Nanobody recognition of the peptide chaperone PqqD

A surface that mixes hydrocarbon with charge poses a problem: a binder must cover the nonpolar groups without depriving the polar ones of partners. PqqD, the peptide chaperone of pyrroloquinoline quinone biosynthesis, presented such a site. All structures and outcomes here were computed, and none was measured in an assay.

Target sequence: MSEPSTDTSIPRLAVGCRVRTVSPDEAMLLVPEGALRLKGAASEIISLIDGQRSVNAITTLLQQKHPATDSSQIAAEVNQFLEKLHARSVLLYKD

Starting nanobody, numbered sequentially along the chain: EVQLVESGGGLVQTGGSLRLSCTASGSILGNLDRGWYRQVPGTQYELVAGIRLFGGINYEDSVKGRFTISRDNAKNTLYLQMNSLKPEDTGMYYCAGLGADGGPSSWGQGTQVTVSS

Here is the predicted structure of the unmutated complex.
Amino acid sequence: MSEPSTDTSIPRLAVGCRVRTVSPDEAMLLVPEGALRLKGAASEIISLIDGQRSVNAITTLLQQKHPATDSSQIAAEVNQFLEKLHARSVLLYKD
Amino acid sequence: EVQLVESGGGLVQTGGSLRLSCTASGSILGNLDRGWYRQVPGTQYELVAGIRLFGGINYEDSVKGRFTISRDNAKNTLYLQMNSLKPEDTGMYYCAGLGADGGPSSWGQGTQVTVSS
Repeated sequence: MSEPSTDTSIPRLAVGCRVRTVSPDEAMLLVPEGALRLKGAASEIISLIDGQRSVNAITTLLQQKHPATDSSQIAAEVNQFLEKLHARSVLLYKD
Repeated sequence: EVQLVESGGGLVQTGGSLRLSCTASGSILGNLDRGWYRQVPGTQYELVAGIRLFGGINYEDSVKGRFTISRDNAKNTLYLQMNSLKPEDTGMYYCAGLGADGGPSSWGQGTQVTVSS
């Protein structure tokens, strides 16, 4: 159930990466290789990564904001998205 | 880099069915908010069906009741079940991440659907 990189881990953007908010539902993820336009759910998730919030905190905020969406689905999608960023070295976790 | 591969198109008679598949490889956007677009050559793309984490499932009016979008997260695959096909459904079908302006954030190569009368 508990995993080292999920509930209590604190994600942060890697050095050389940043997020620019374009609109309430759109963000640009800037990485050394270029820019990735994030919209909808992806933009909401990435905008909550501040190096202070744990994965659990990010998930809880989204669950509170979107009560019509299944809570376990939100958790699964947040974890999957963060792991994809981590696999690309866009995201790191604090020790 | 985003890799979207559409399949399942073909030639079918009016009233027939097809199931389109779209597998995303290495794509961040392919897992969250995704949709199917179609285009008759020389026209604008239109969103046929979309599936959003926070917005649910939406269909273009002309396909409601006939098309069903679904996804399999374990296989990283998006599906479009198309029943009761009509000649006006003919076109190139693309899957993509859904954009804020209703446009796709990236494109696959597309799969042709041709419905004969």

Initially, the binder's CDR1 and CDR2 loops lay against target helices, while its framework Arg71 and CDR3 Asp101 formed salt bridges with target Glu77 and Lys39, respectively. Each variant was made from, and compared with, the best design so far.

Variant 1. The predicted effect of p.Gly99Arg was much weaker binding, and the edit was dropped. In CDR3, the glycine had grazed target Lys39; with arginine, no reliable complex emerged. Bulk and positive charge beside a lysine may both have been unfavorable.

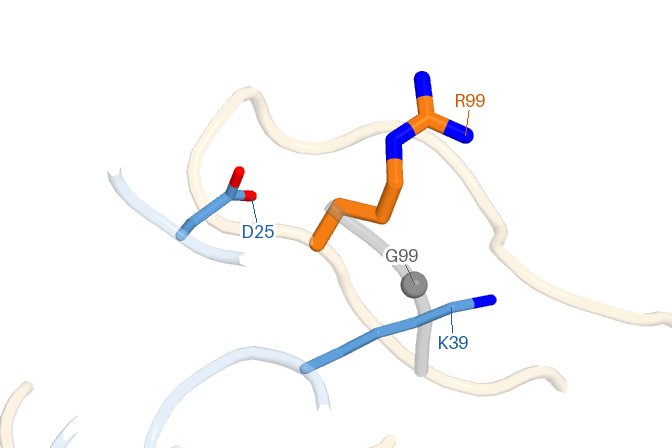
p.Gly99Arg near target Asp25 and Lys39, with the old side chain gray, the new one orange and target residues blue. Throughout, dashed lines are the polar contacts of just the one model drawn; the text goes by what most predictions agree on, which may be fewer bonds.

Variant 2. All told, the p.Leu53Ile variant was predicted to bind more weakly and was set aside. The CDR2 leucine had rested against target Ala41, Thr69, Gln73 and Glu77, its backbone hydrogen-bonded to Thr69. Isoleucine, equally hydrophobic but branched nearer the backbone, left the placement uncertain, suggesting that shape mattered.

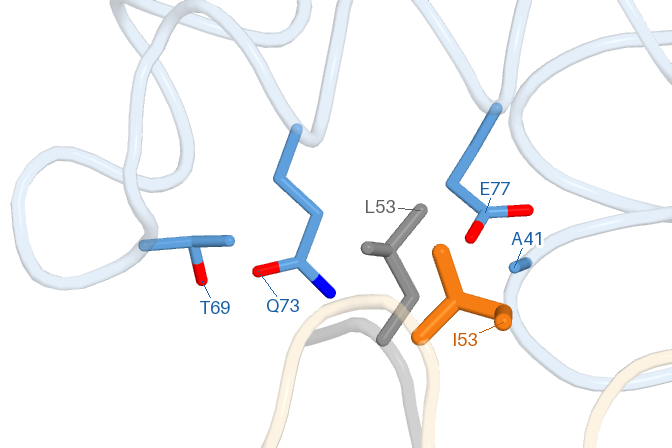
p.Leu53Ile with target Ala41, Thr69, Gln73 and Glu77.

Variant 3. Swapping in p.Ser27Gly left an about equally good binder in the prediction, so serine stayed. This CDR1 position brushed target Lys84 before, and both Lys84 and Arg88 afterward. The binder shifted, bringing its Leu32 against target Ala41, without evident benefit.

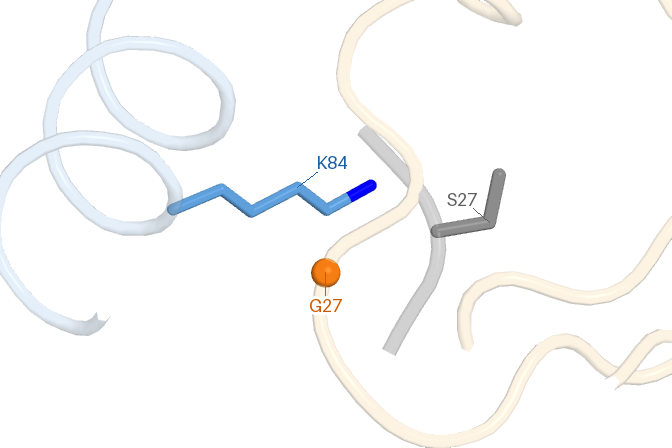
p.Ser27Gly beside target Lys84.

Variant 4. The expected effect of p.Leu32Ile + p.Gly55Arg + p.Ala100Ile was stronger binding, making this the best design so far. As the binder repositioned, its CDR1 residue 32 kept target Ala42 and Phe81 and exchanged Glu77 for Ala41. In CDR3, Ile100 reached target Asp25, whereas alanine had lacked a lasting partner. CDR2 position 55 made no persistent contact either way. No single edit could be credited.

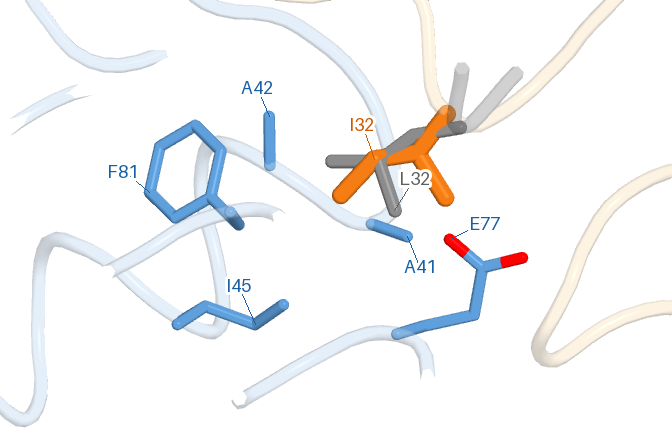
p.Leu32Ile with target Ala41, Ala42, Ile45, Glu77 and Phe81.

Variant 5. Overall, p.Phe54Arg + p.Gly99Ser + p.Ile100Leu was predicted to bind far more weakly and was discarded. The CDR2 Phe54 had nestled among target Ala41, Glu44, Leu62, His66 and Ile74, with binder Gly99 near Lys39 and Ile100 against Asp25. No dependable arrangement remained. Placing a charge in the ring's partly nonpolar pocket was one plausible cause.

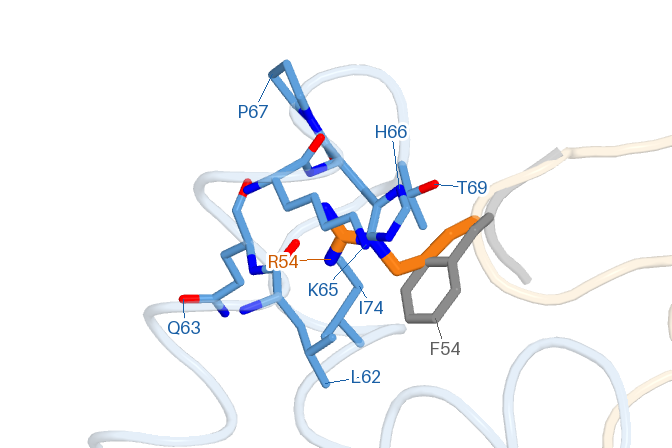
p.Phe54Arg, laid onto the earlier design's pose, near target Leu62, His66, Thr69 and Ile74.

Variant 6. Introducing p.Ser105Gly gave a much stronger predicted binder, which became the best design so far. Neither residue at this CDR3 position held on to the target, although binder Asn31 gained a hydrogen bond to target Lys84. The contacts hardly explained so large a gain; glycine may have allowed the loop a more suitable conformation.

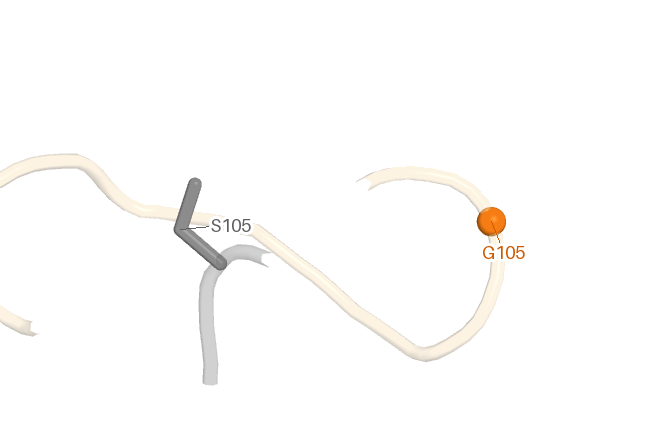
p.Ser105Gly, with the old binder laid onto the new pose and no target residue close enough to draw.

Variant 7. The computed effect of p.Gly99Tyr was weaker binding, so glycine was retained. In the best design so far, Gly99 and Asp101 hydrogen-bonded, backbone to backbone, with target strand residues Lys39 and Arg37, respectively. Tyrosine leaned on Lys39, but both bonds disappeared. Side-chain packing apparently could not replace backbone pairing.

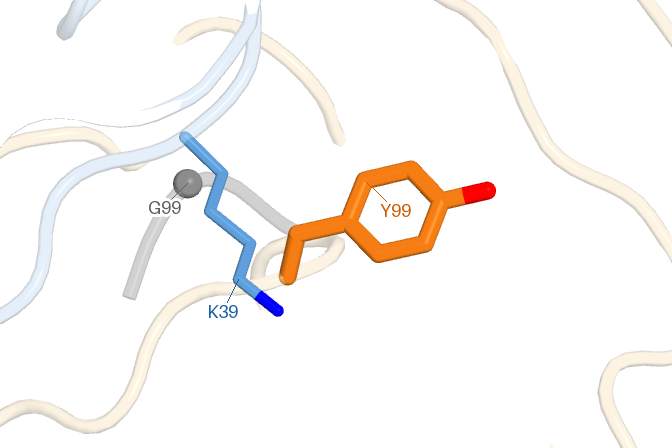
p.Gly99Tyr beside target Lys39, with the old binder laid onto the new pose.

Variant 8. On balance, the p.Phe54Trp variant was computed to bind more weakly and was not kept. Tryptophan preserved phenylalanine's partners, reached target Thr69 and hydrogen-bonded to Glu44. These added contacts did not explain the decline, though the larger ring may have fitted less comfortably.

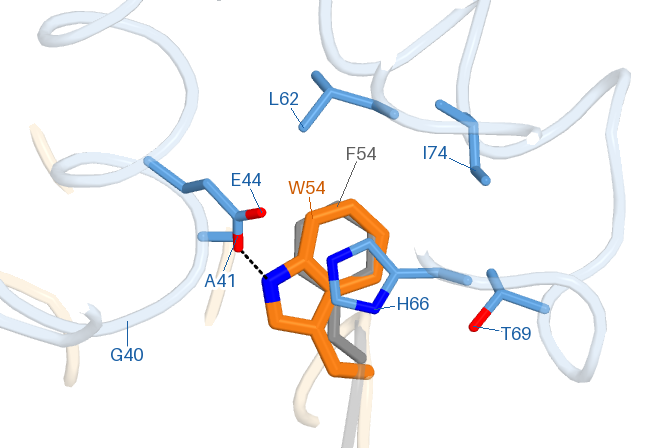
p.Phe54Trp among target Ala41, Glu44, Leu62, His66, Thr69 and Ile74.

Variant 9. Swapping in p.Leu98Asp + p.Ile100Tyr + p.Asp101Trp left a weaker predicted binder, which was dropped. Binder Asp98, closer to target Lys39 than leucine had been, took over the backbone bond from Gly99. Tyr100 gave up isoleucine's contact with target Leu38 and took over the backbone bond to Arg37. Trp101 settled on target Val31, Ala35 and Leu36, forfeiting aspartate's salt bridges to Arg37 and Lys39. In CDR1, Leu29 moved from target Phe81 to Leu36, and Asn31 released Lys84. The strand pairing thus survived in a new register, perhaps at the cost of charge complementarity.

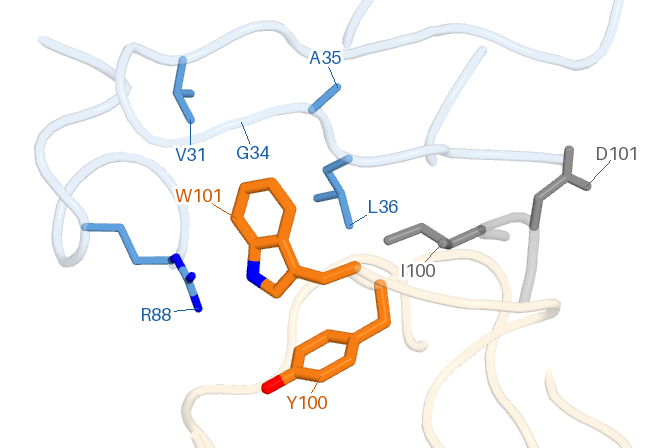
p.Asp101Trp and p.Ile100Tyr near target Val31, Ala35 and Leu36, with the old binder laid onto the new pose.

Variant 10. The modelled effect of p.Ser27Pro + p.Asn31Pro + p.Asp101Gly was far weaker binding, and none was kept. Binder position 27 lost its backbone hydrogen bond to target Arg88, merely skimming that residue and Lys84. Pro31 and Ile28 made neither of the earlier bonds to Lys84, and Gly101 let go of Arg37 and Lys39. Proline, rigid and lacking an amide hydrogen, may have distorted CDR1, but the lost carboxylate could also have been responsible.

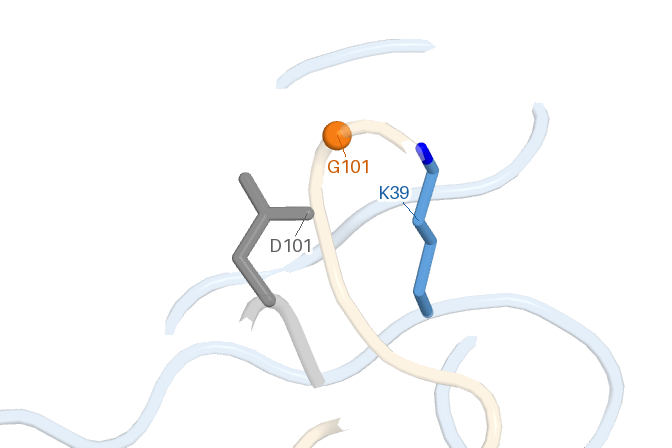
p.Asp101Gly near target Lys39, with the old binder laid onto the new pose.

Variant 11. All told, p.Ser27Asp + p.Leu53Asn + p.Gly99Glu was expected to bind much more weakly and was abandoned. The original residues had made backbone hydrogen bonds to target Arg88, Thr69 and Lys39, respectively; the variant could not be placed with confidence. Offering acids to basic neighbors was evidently insufficient in this combination.

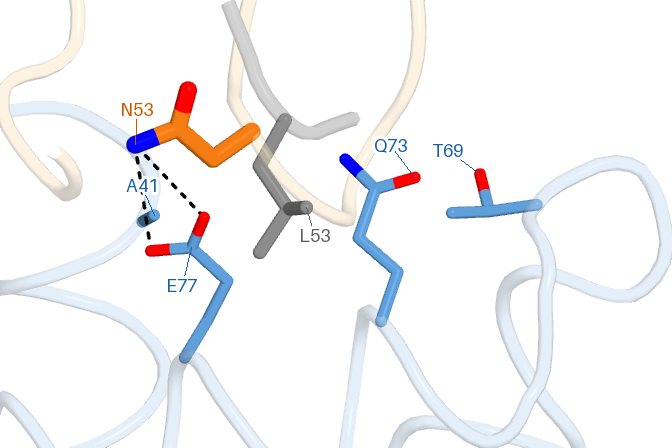
p.Leu53Asn with target Ala41, Thr69, Gln73 and Glu77.

Variant 12. Introducing p.Leu29Gln + p.Arg55His + p.Gly99Tyr left a far weaker predicted binder, also discarded. Binder Leu29 had lain against target Phe81, Lys84, Leu85 and Arg88, while Arg55 had by now formed a salt bridge with Asp25. Neither replacement kept a stable contact. The binder shifted, Tyr99 only grazed Arg37 and Lys39, and hydrogen bonds to those residues and Lys84 vanished. Tyrosine alone had cost less, suggesting that the other edits added to the damage.

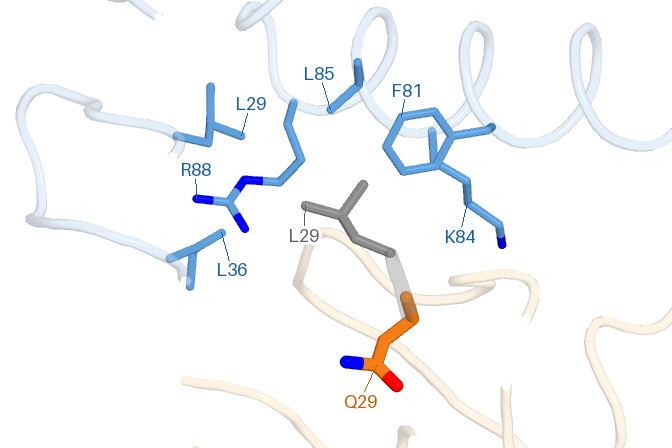
Binder edit p.Leu29Gln with the target's Leu29, Leu36, Phe81, Lys84, Leu85 and Arg88.

Variant 13. The predicted effect of p.Asp33Met + p.Leu53Asn + p.Leu98Arg was much weaker binding, so nothing was carried forward. No credible complex formed. Methionine lacked the carboxylate with which CDR1 Asp33 had bonded to target Ala41's backbone, asparagine replaced a well-packed leucine, and arginine brought positive charge near target Lys39. Any of these could have contributed.

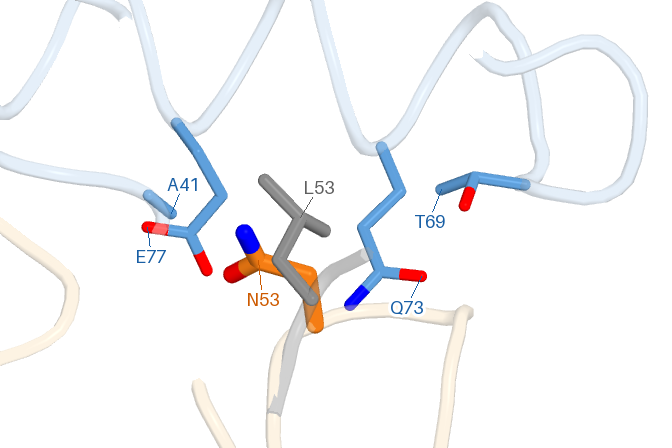
p.Leu53Asn, laid onto the earlier design's pose, with target Ala41, Thr69, Gln73 and Glu77.

Variant 14. Overall, the p.Gly99Ile variant was predicted to bind far more weakly and was dropped. Isoleucine only skimmed target Arg37, Leu38 and Lys39. The backbone bonds to Lys39 and Arg37 disappeared, as did binder Ile100's contact with Leu38. Every replacement of Gly99 had accompanied a decline, suggesting a need for glycine's smallness or backbone freedom.

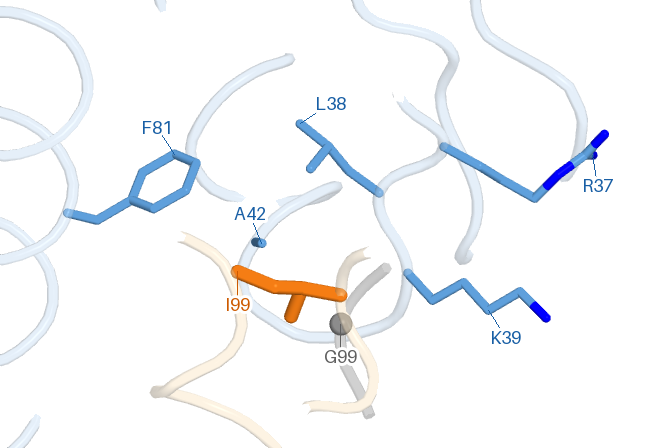
p.Gly99Ile near target Arg37, Leu38, Lys39, Ala42 and Phe81.

Variant 15. Swapping in p.Phe54Leu left a weaker predicted binder, so phenylalanine stayed. Leucine kept target Ala41, Glu44, His66 and Ile74 but fell short of Leu62, while binder Leu53 gained Ile74. Together with the tryptophan result, this suggested a pocket suited to a phenyl ring.

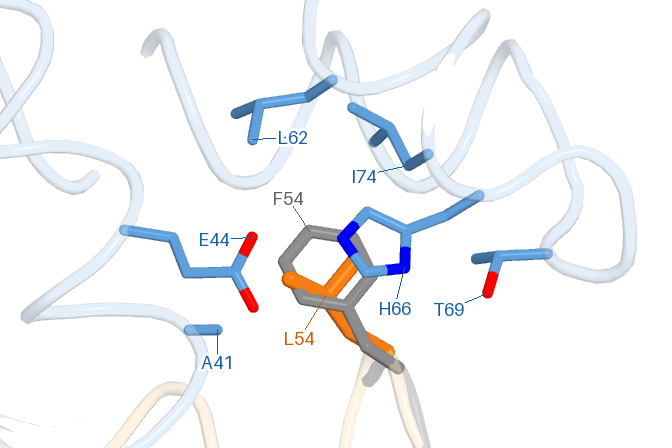
p.Phe54Leu among target Ala41, Glu44, Leu62, His66, Thr69 and Ile74.

Variant 16. The expected effect of p.Arg55Gly was much weaker binding, and arginine was retained. Restoring the starting glycine removed the salt bridge to target Asp25 and put nothing in its place. This isolated arginine's value in the current design, plausibly through that charge pair.

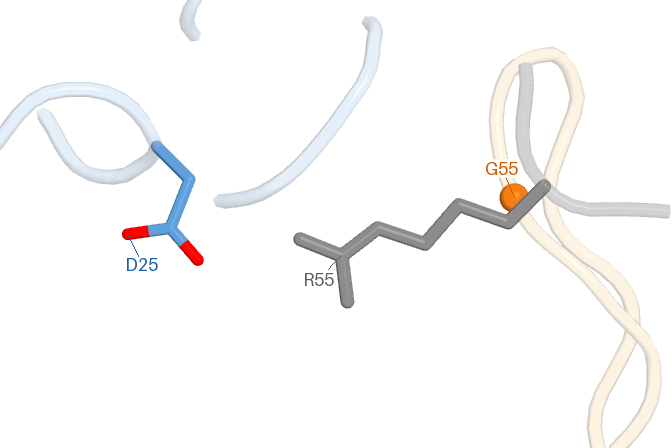
p.Arg55Gly near target Asp25.

Variant 17. All told, the p.Ile28Phe variant was predicted to bind more strongly and became the best design so far. The CDR1 residue kept its backbone hydrogen bond to target Lys84, while binder Asn31 lost its bond to Lys84 and Ile32 left Ala41. The contacts did not account for the improvement.

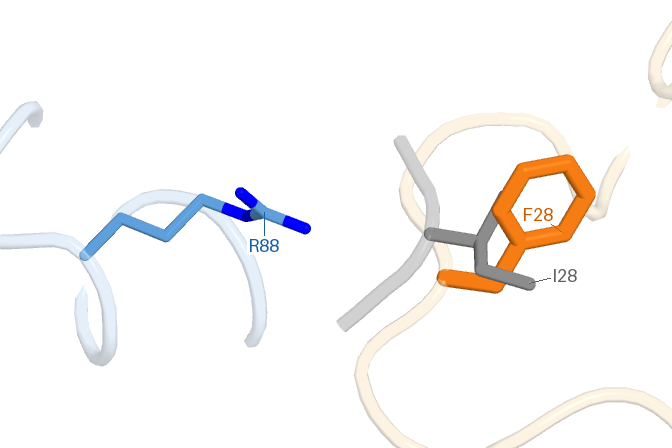
p.Ile28Phe beside target Arg88.

The best design overall combined p.Ile28Phe + p.Leu32Ile + p.Gly55Arg + p.Ala100Ile + p.Ser105Gly. It had a confidently modelled interface and was predicted to bind far more strongly than the start.

Final sequence: EVQLVESGGGLVQTGGSLRLSCTASGSFLGNIDRGWYRQVPGTQYELVAGIRLFRGINYEDSVKGRFTISRDNAKNTLYLQMNSLKPEDTGMYYCAGLGIDGGPGSWGQGTQVTVSS

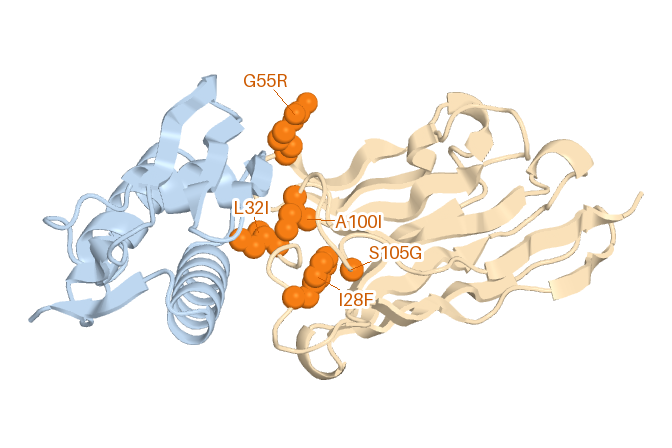
The final complex, target pale blue and binder pale orange, with side chains that differ from the start as orange spheres.

Against the target's helices, the predictions favored closely fitted hydrophobic side chains on the binder: Leu29 and Ile32 around Phe81, Leu53 against Ala41 and Glu77, and Phe54 reaching Leu62 and Ile74. Binder Asp33 bonded to target Ala41's backbone, and the backbones of Ser27 and Phe28 engaged Arg88 and Lys84. Along the target's strand, the predictions favored Gly99 for backbone pairing, Ile100 against Leu38 and an acidic Asp101 facing Arg37 and Lys39. They also preferred Gly105, away from the interface, and Arg55, although its salt bridge was not among the final contacts. The changes to avoid were any side chain at binder position 99, a larger or smaller one at 54, and branching near the backbone at 53. On the less certain evidence of combined edits, the predictions also disfavored polar replacements at 29, 53 and 54, prolines at 27 and 31, and loss of the aspartates at 33 and 101.